Side-chain swaps in a minibinder against a bacterial AAA-ATPase-like protein

The target is an AAA-ATPase-like protein from bacteria, with the sequence: MTSGETPATLTPQFSFERDFNRNDFVSLLFYLGLISIKDDHLDALIFSIPNYVIKSLYRSYFIDFIKSEQHLEFETADVQNAIRNLAQHNTLDPFIRLVENALKTMSNQDFKKFDEKYIKALFVGFASLSKLYFIKSEPEIESKYPDIMFLYRPPFYPKYQFLFEIKYLKKAGEKALNTATHKAIEQVNEYLALEEINSIKNLKAYVLIFVGSEIKVVKEIS

The starting minibinder has the sequence: SMVERPLKEVLKLAKKLVKNAKENYKEDAKKILKLLEKIEKSKENREEYMIEIAELFPKIFKKIDPDNLVAFLLIVNYSFELMDAIEEEQ

Predicted complex (target, then binder):
Amino acid sequence: MTSGETPATLTPQFSFERDFNRNDFVSLLFYLGLISIKDDHLDALIFSIPNYVIKSLYRSYFIDFIKSEQHLEFETADVQNAIRNLAQHNTLDPFIRLVENALKTMSNQDFKKFDEKYIKALFVGFASLSKLYFIKSEPEIESKYPDIMFLYRPPFYPKYQFLFEIKYLKKAGEKALNTATHKAIEQVNEYLALEEINSIKNLKAYVLIFVGSEIKVVKEIS
Amino acid sequence: SMVERPLKEVLKLAKKLVKNAKENYKEDAKKILKLLEKIEKSKENREEYMIEIAELFPKIFKKIDPDNLVAFLLIVNYSFELMDAIEEEQ
């Protein structure tokens, strides 16, 4: 229950234009109704907030900041559920739809050099909302550089680990798409033959090809 | 240790980011690296240093270029993993 009195030191509405500090964080808690002016010893409560609580709310704040800056509309729970389904059932479609929807939104902005870097960023950014995997981008493995890997992150050992090879084509007819698919399959097969990758338990490998803002190829190789 | 793996990963990424950063966020990237090096050298004040690092994330995100975006997002991800590991040491 919130009183009608607000301490003079509370930070006003958050701005993404300036530094976010402990007072901004406390003001966010107050604004969201997680603490109130009627709490006994409010100033002592502010100083007693454990750093792990502050850390958790910084993570949530940063997620909201990214969504605002990129004009993205997604629910964190939907992303986490998509990653869990991928991890336990090898069901990629819900995750790919989230990436595709975000990519379509971003393509309406000033992306004059749009390419696979943004698709990889969406993969990494969405996967980071889950604690299930260590996410590797372009790791060097025996002089090769797979695009993205989702590897076990102890203590989590879901049923599958993943390797993704991602291609982006601005425009492609059927022949160009087939050529890109064949080349990507050859790359993935080359990676799967590497000793380090061959030893990875329960690894699923995918070729993913986007044309414009749309997924056109989803090919499981292993 | 639980701190060793995420710290190693985020230090590697932070060094790469500083090397490749654009001028308009390079000093903030250097601040992240310096704070990570303090965490590596001593167990004291690690939580406070991680909070200082997290405070820089919105500033860098607003200025980050596409070539460095994935590296930056991984720094964010491993920084929160590192925070969890530091908390569990206590």

Every structure and outcome described here is computed, and none rests on a binding measurement.

The first variant makes the swap Phe80→Tyr in the starting design, which serves as the template until a better one replaces it. Phe80, in the binder's fourth helix, lies against the target's Lys55, Tyr58 and Arg59. Predicted affinity decreases sharply, and the swap is discarded. The calculation cannot place this variant reliably, so its new contacts are unknown. Tyrosine differs only by a hydroxyl, which may find neither room nor a hydrogen-bonding partner here.

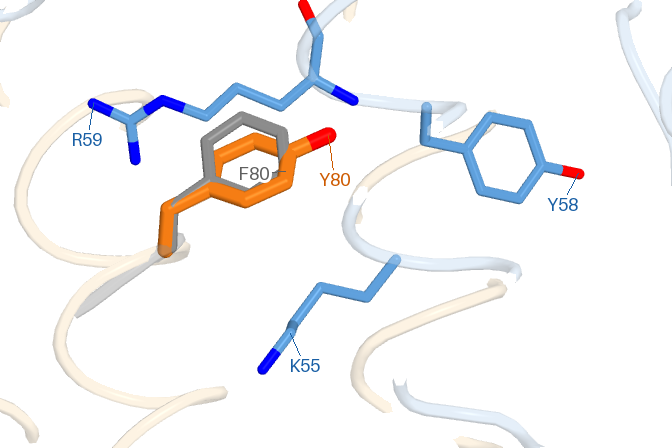
Phe80→Tyr laid onto the template's pose near target Lys55, Tyr58 and Arg59, with the old side chain gray, the new one orange and target residues blue. Each close-up shows one of several predicted models, with close polar atoms joined by dashes; some don't hold up in repeat predictions, and the text doesn't count them.

One turn along the same helix comes Asp84→Val. The aspartate forms salt bridges with the target's Lys55 and Lys131. The calculation disfavors this swap, so Asp84 stays. No dependable binding arrangement emerges, but valine has no charge to offer either lysine, and the loss of that pairing is a likely cost.

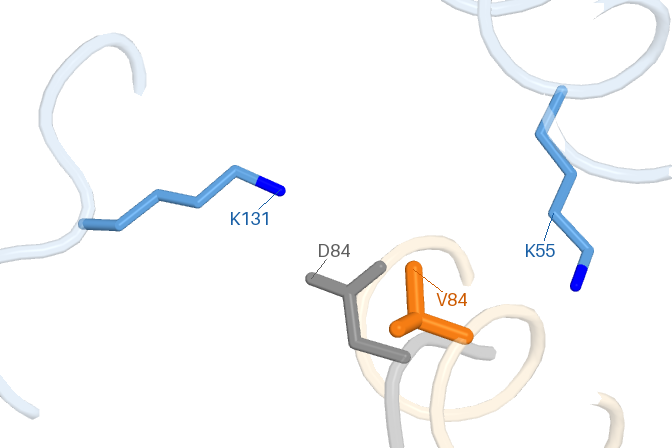
Asp84→Val, with target Lys55 and Lys131.

Glu87→Asp shortens an acidic side chain near the end of the fourth helix, where the glutamate rests on target Tyr52 and forms a salt bridge with target Lys55. Predicted affinity increases, and this variant becomes the template. Asp87 keeps the bridge but leaves Tyr52, while the binder's Asp84 loses its own bridge to Lys55. The contacts alone do not explain the gain, although a shorter, less flexible side chain may give up less freedom in holding the lysine.

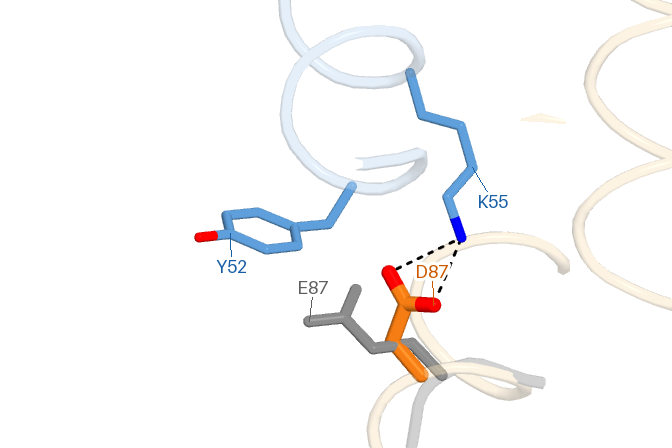
Glu87→Asp beside target Tyr52 and Lys55.

Glu47→Asp makes the same chemical change in the binder's third helix, at a residue that touches target Asn51. The swap is favored by the calculation and joins Asp87 in the template. Asp47 still touches Asn51 and adds a salt bridge to target Lys55. Nearby, binder Ile51 gains contact with target Tyr58, and binder Glu55 loses contact with target Asn21. The new bridge is the likeliest benefit, since Lys55 now has an acidic partner on each of two binder helices.

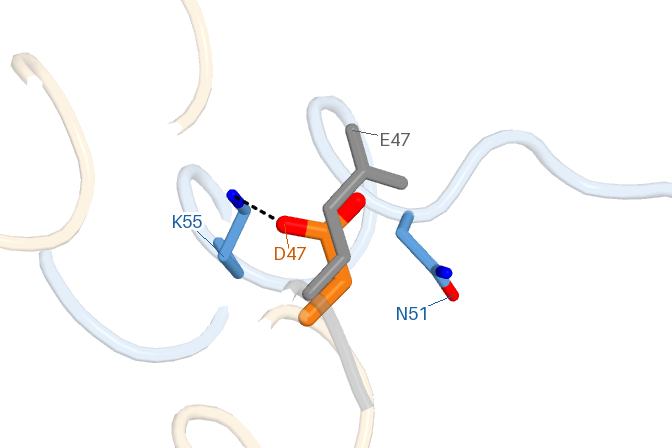
Glu47→Asp, with target Asn51 and Lys55.

Back in the fourth helix, Glu81→Phe replaces a residue that lies along target Arg153 and forms a salt bridge with it. The result is a large decrease in predicted affinity, and the template keeps its glutamate. The modelled complex is too uncertain to supply new contacts. An aromatic ring can stack against arginine, but here it apparently cannot make up for the lost charge pair, and its bulk may also be hard to fit.

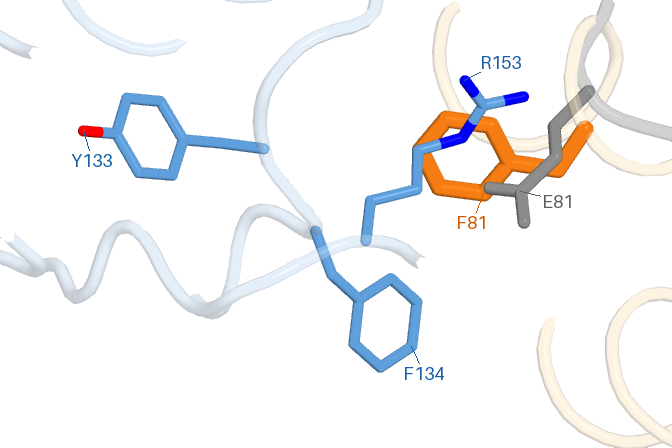
Phe from the Glu81→Phe swap, overlaid on the template's pose near target Tyr133, Phe134 and Arg153.

Asp87→Glu restores the starting residue, now with Asp47 present. In the template, Asp87 pairs with target Lys55. Predicted affinity decreases, so the aspartate is retained. The glutamate reaches target Tyr52 again but makes no salt bridge. Lys55 also gains a backbone hydrogen bond with binder Met83 and loses contact with binder Ile51. Both directions of this swap point to aspartate, perhaps because it positions the charge better, and touching Tyr52 does not appear to compensate.

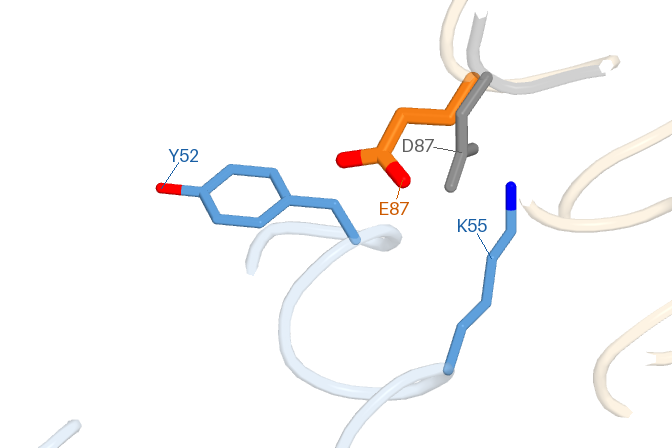
Asp87→Glu, with target Tyr52 and Lys55.

Phe80→Glu puts an acid in place of an aromatic ring. In the current template, Phe80 sits against target Arg59 and shares a backbone hydrogen bond with it. The calculation strongly disfavors the variant, and it is dropped. It has no reliable placement on the target. Although glutamate could in principle pair with arginine, the site seems to need the broad nonpolar face of the ring more than another charge.

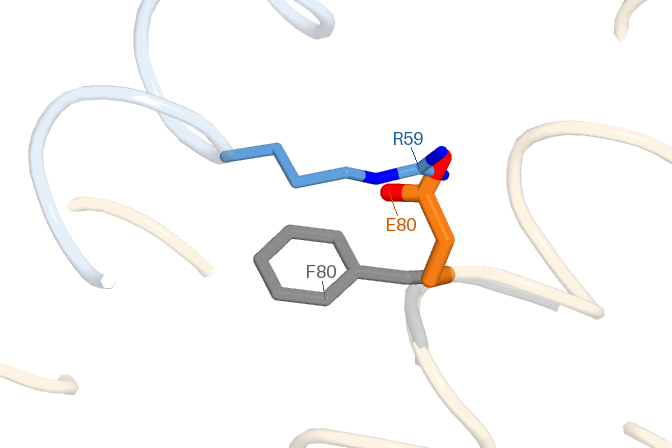
Phe80→Glu superimposed on the template's pose beside target Arg59.

In the binder's first helix, Arg5→Lys exchanges one positive residue for another at a position touching target Phe134. Predicted affinity goes down, and Arg5 stays. Lysine also touches Phe134, so the contacts offer no clear explanation. One possibility is that arginine's flat guanidinium group suits an aromatic neighbor better than lysine's small amino group does.

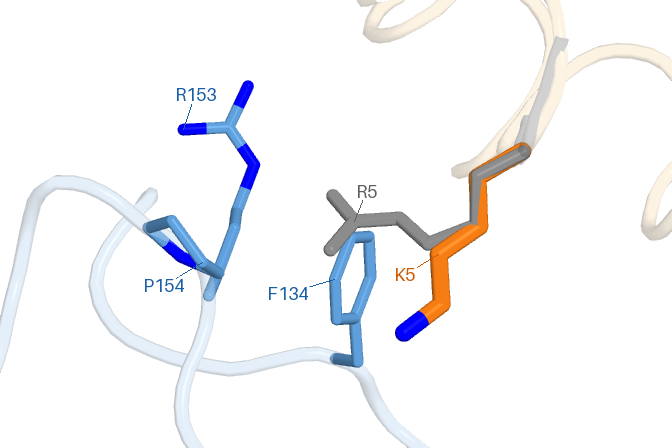
Arg5→Lys near target Phe134, Arg153 and Pro154.

The swap Leu74→Asn alters a fourth-helix residue nestled against the target's Val124 and Ile135. A steep decrease in predicted affinity follows, leaving the template as it was. The calculation finds no trustworthy arrangement for this variant. Asparagine is not far from leucine in size, but its amide would have to shed water to sit among side chains that cannot hydrogen-bond with it, which probably accounts for the loss.

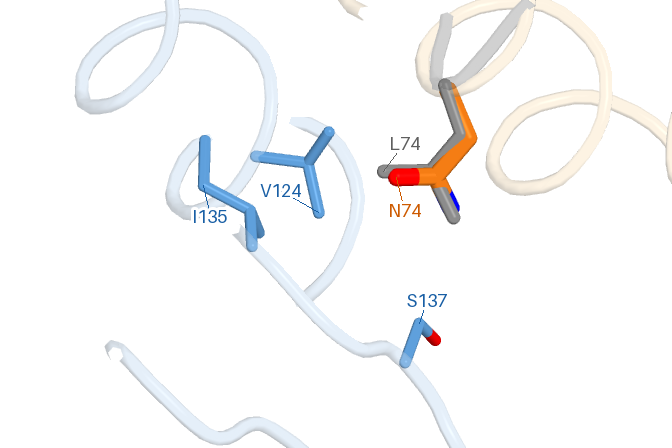
Leu74→Asn laid onto the template's pose, with target Val124, Ile135 and Ser137.

Tyr78→Leu lies one turn further along. The tyrosine leans on target Phe134 and hydrogen-bonds to the backbone of target Ile135, in a strand. This variant is heavily disfavored by the calculation and is not kept. Where it would sit is uncertain. Leucine is hydrophobic but has neither the ring nor the hydroxyl, and because both go at once, the swap cannot tell us which matters more.

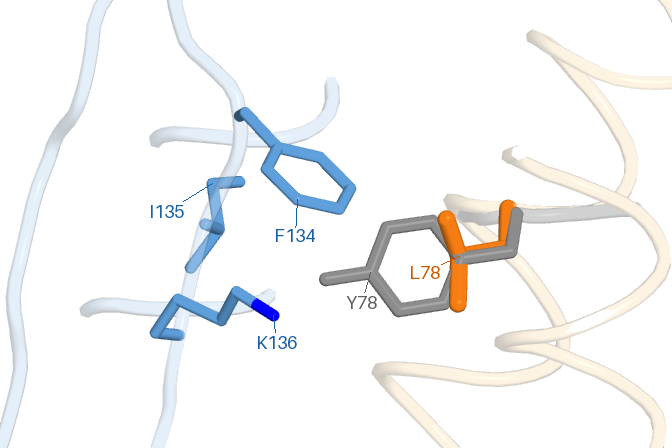
Tyr78→Leu overlaid on the template's pose next to target Phe134, Ile135 and Lys136.

Near the beginning of the fourth helix, Leu69→Glu changes a residue in contact with the target's Tyr118 and Ala121. Predicted affinity falls greatly, and leucine remains. New contacts cannot be assigned with any confidence. The likely problem is the cost of pressing a charged carboxylate onto a largely nonpolar patch.

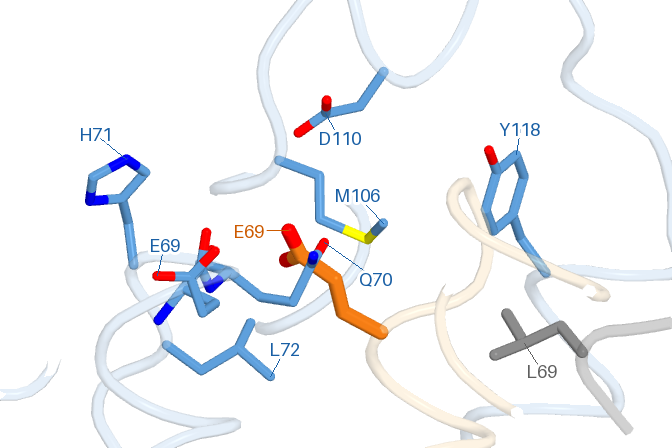
Leu69→Glu placed on the template's pose, with target residues including Glu69, Met106, Asp110 and Tyr118.

Met50→Leu changes a third-helix residue that only grazes target Lys55. The calculation favors it, and Leu50 enters the template alongside Asp47 and Asp87. The leucine itself makes no consistent contact with the target, but other residues gain some: binder Arg5 hydrogen-bonds to the backbone of target Tyr152, binder Asp47 settles against target Lys55, and binder Glu81 meets target Phe134. The benefit therefore seems indirect. Leucine suits helices and is less flexible than methionine, so it may adjust how the binder's helices present their side chains.

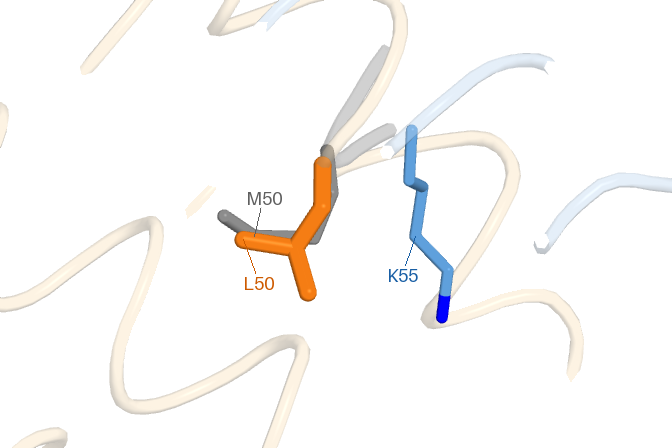
Met50→Leu, with target Lys55.

Phe80→Tyr is now tried on the template carrying Leu50, where Phe80 still has its contact and backbone hydrogen bond with target Arg59. Predicted affinity again decreases sharply, and phenylalanine is kept. Once more there is no reliable model of the complex. The same result in two backgrounds suggests that the trouble with the hydroxyl belongs to this site.

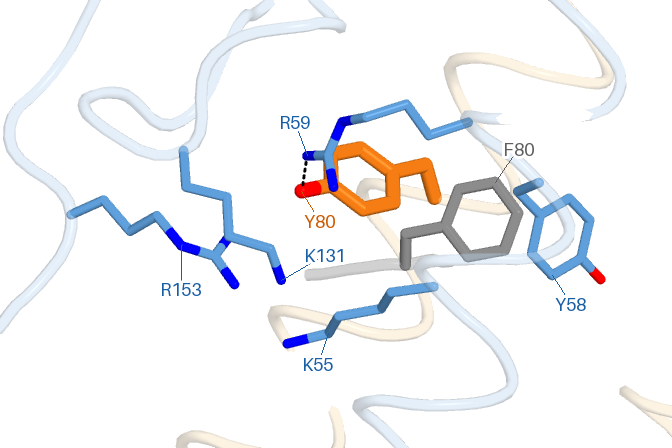
Phe80→Tyr among target Lys55, Tyr58, Arg59, Lys131 and Arg153.

Phe61→Leu is a swap in the third helix, where the ring spans the target's Phe62, Phe65, Ile66, Glu69 and Gln70. The calculation disfavors it by a wide margin, so the template is unchanged. The variant's position on the target is unresolved. Leucine presumably covers less of this broad surface, and it cannot reproduce ring-to-ring contacts with the two target phenylalanines.

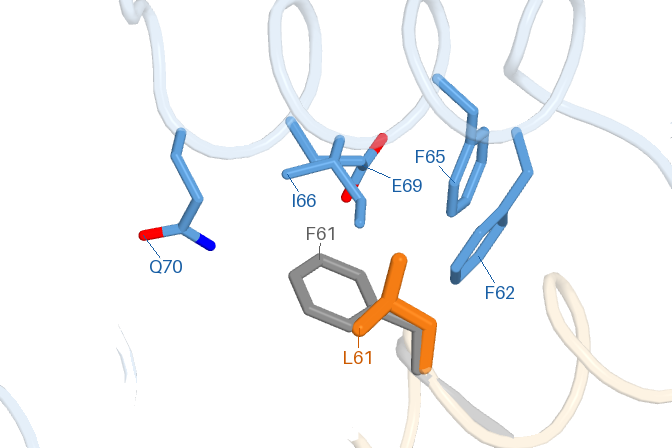
Phe61→Leu laid onto the template's pose, with target Phe62, Phe65, Ile66, Glu69 and Gln70.

Phe72→Ile replaces a fourth-helix ring that also touches target Phe62. There is a large drop in predicted affinity, and the swap is set aside. Ile72 has no lasting contact with the target, and the binder shifts. Its Arg5 and Glu9 leave target Phe134, and Arg5 loses the hydrogen bond to target Tyr152. Binder Asp47 now hydrogen-bonds to the backbone of target Ile49, while binder Leu50 touches target Ile54 and shares a backbone hydrogen bond with target Tyr58. The shorter, branched isoleucine probably cannot reach Phe62, a contact that may help seat the whole binder.

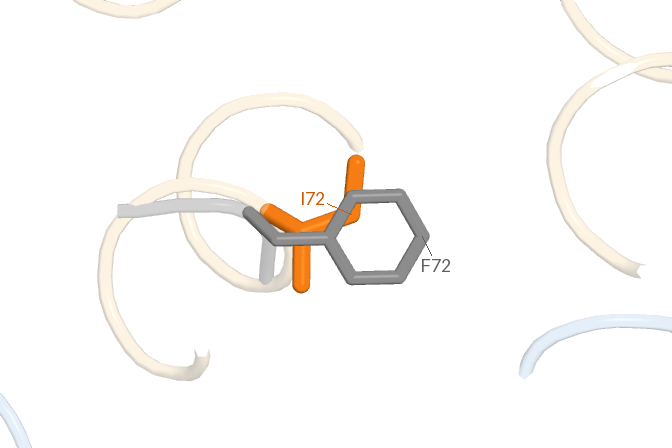
Phe72→Ile with the earlier binder laid onto the new pose, where no target residue is close enough to be drawn.

Glu55→Trp introduces a large aromatic residue in the third helix, where the glutamate rests against target Tyr58 and hydrogen-bonds to it. The variant is strongly disfavored by the calculation, and Glu55 stays. The binder takes up a different pose, with the tryptophan against target Phe25. That contact probably reflects displacement: the indole may be too bulky for the original site, and it cannot accept a hydrogen bond as a carboxylate does.

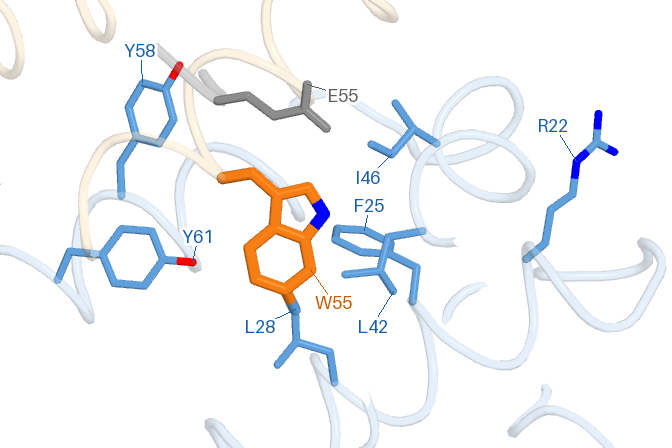
Glu55→Trp, with target residues including Arg22, Phe25, Tyr58 and Tyr61.

The best design overall carries Glu47→Asp + Met50→Leu + Glu87→Asp. Its predicted affinity is much higher than that of the starting design, and its interface is modelled with confidence. Its sequence is: SMVERPLKEVLKLAKKLVKNAKENYKEDAKKILKLLEKIEKSKENRDEYLIEIAELFPKIFKKIDPDNLVAFLLIVNYSFELMDAIDEEQ

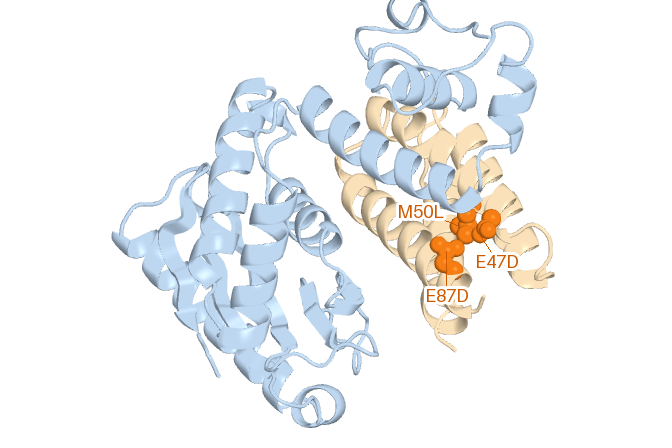
The final complex, with the target pale blue, the binder pale orange and the side chains of Asp47, Leu50 and Asp87 as orange spheres.

For this target, the predictions favor a binder whose third and fourth helices present closely fitted nonpolar side chains. Binder Phe61 and Phe72 supply rings around target Phe62, and binder Phe80 supplies a ring without a hydroxyl beside target Arg59. Binder Leu69 covers target Tyr118 and Ala121, binder Leu74 covers target Val124 and Ile135, and binder Tyr78 offers both a ring and a hydrogen bond to the target strand at Phe134 and Ile135.

Around these residues, the predictions favor acids facing the target's positive charges: short aspartates at binder positions 47 and 87 for Lys55, Glu81 for Arg153, and Asp84, which in the final model pairs with Arg59, Lys131 and Arg153. They also prefer arginine to lysine at binder position 5, and leucine to methionine at position 50, just off the interface. The swaps to avoid, by these calculations, are polar or charged residues in the nonpolar sites, aliphatic substitutes for the interface rings, hydrophobic residues in place of Glu81 or Asp84, and a bulky tryptophan in place of the hydrogen-bonding Glu55.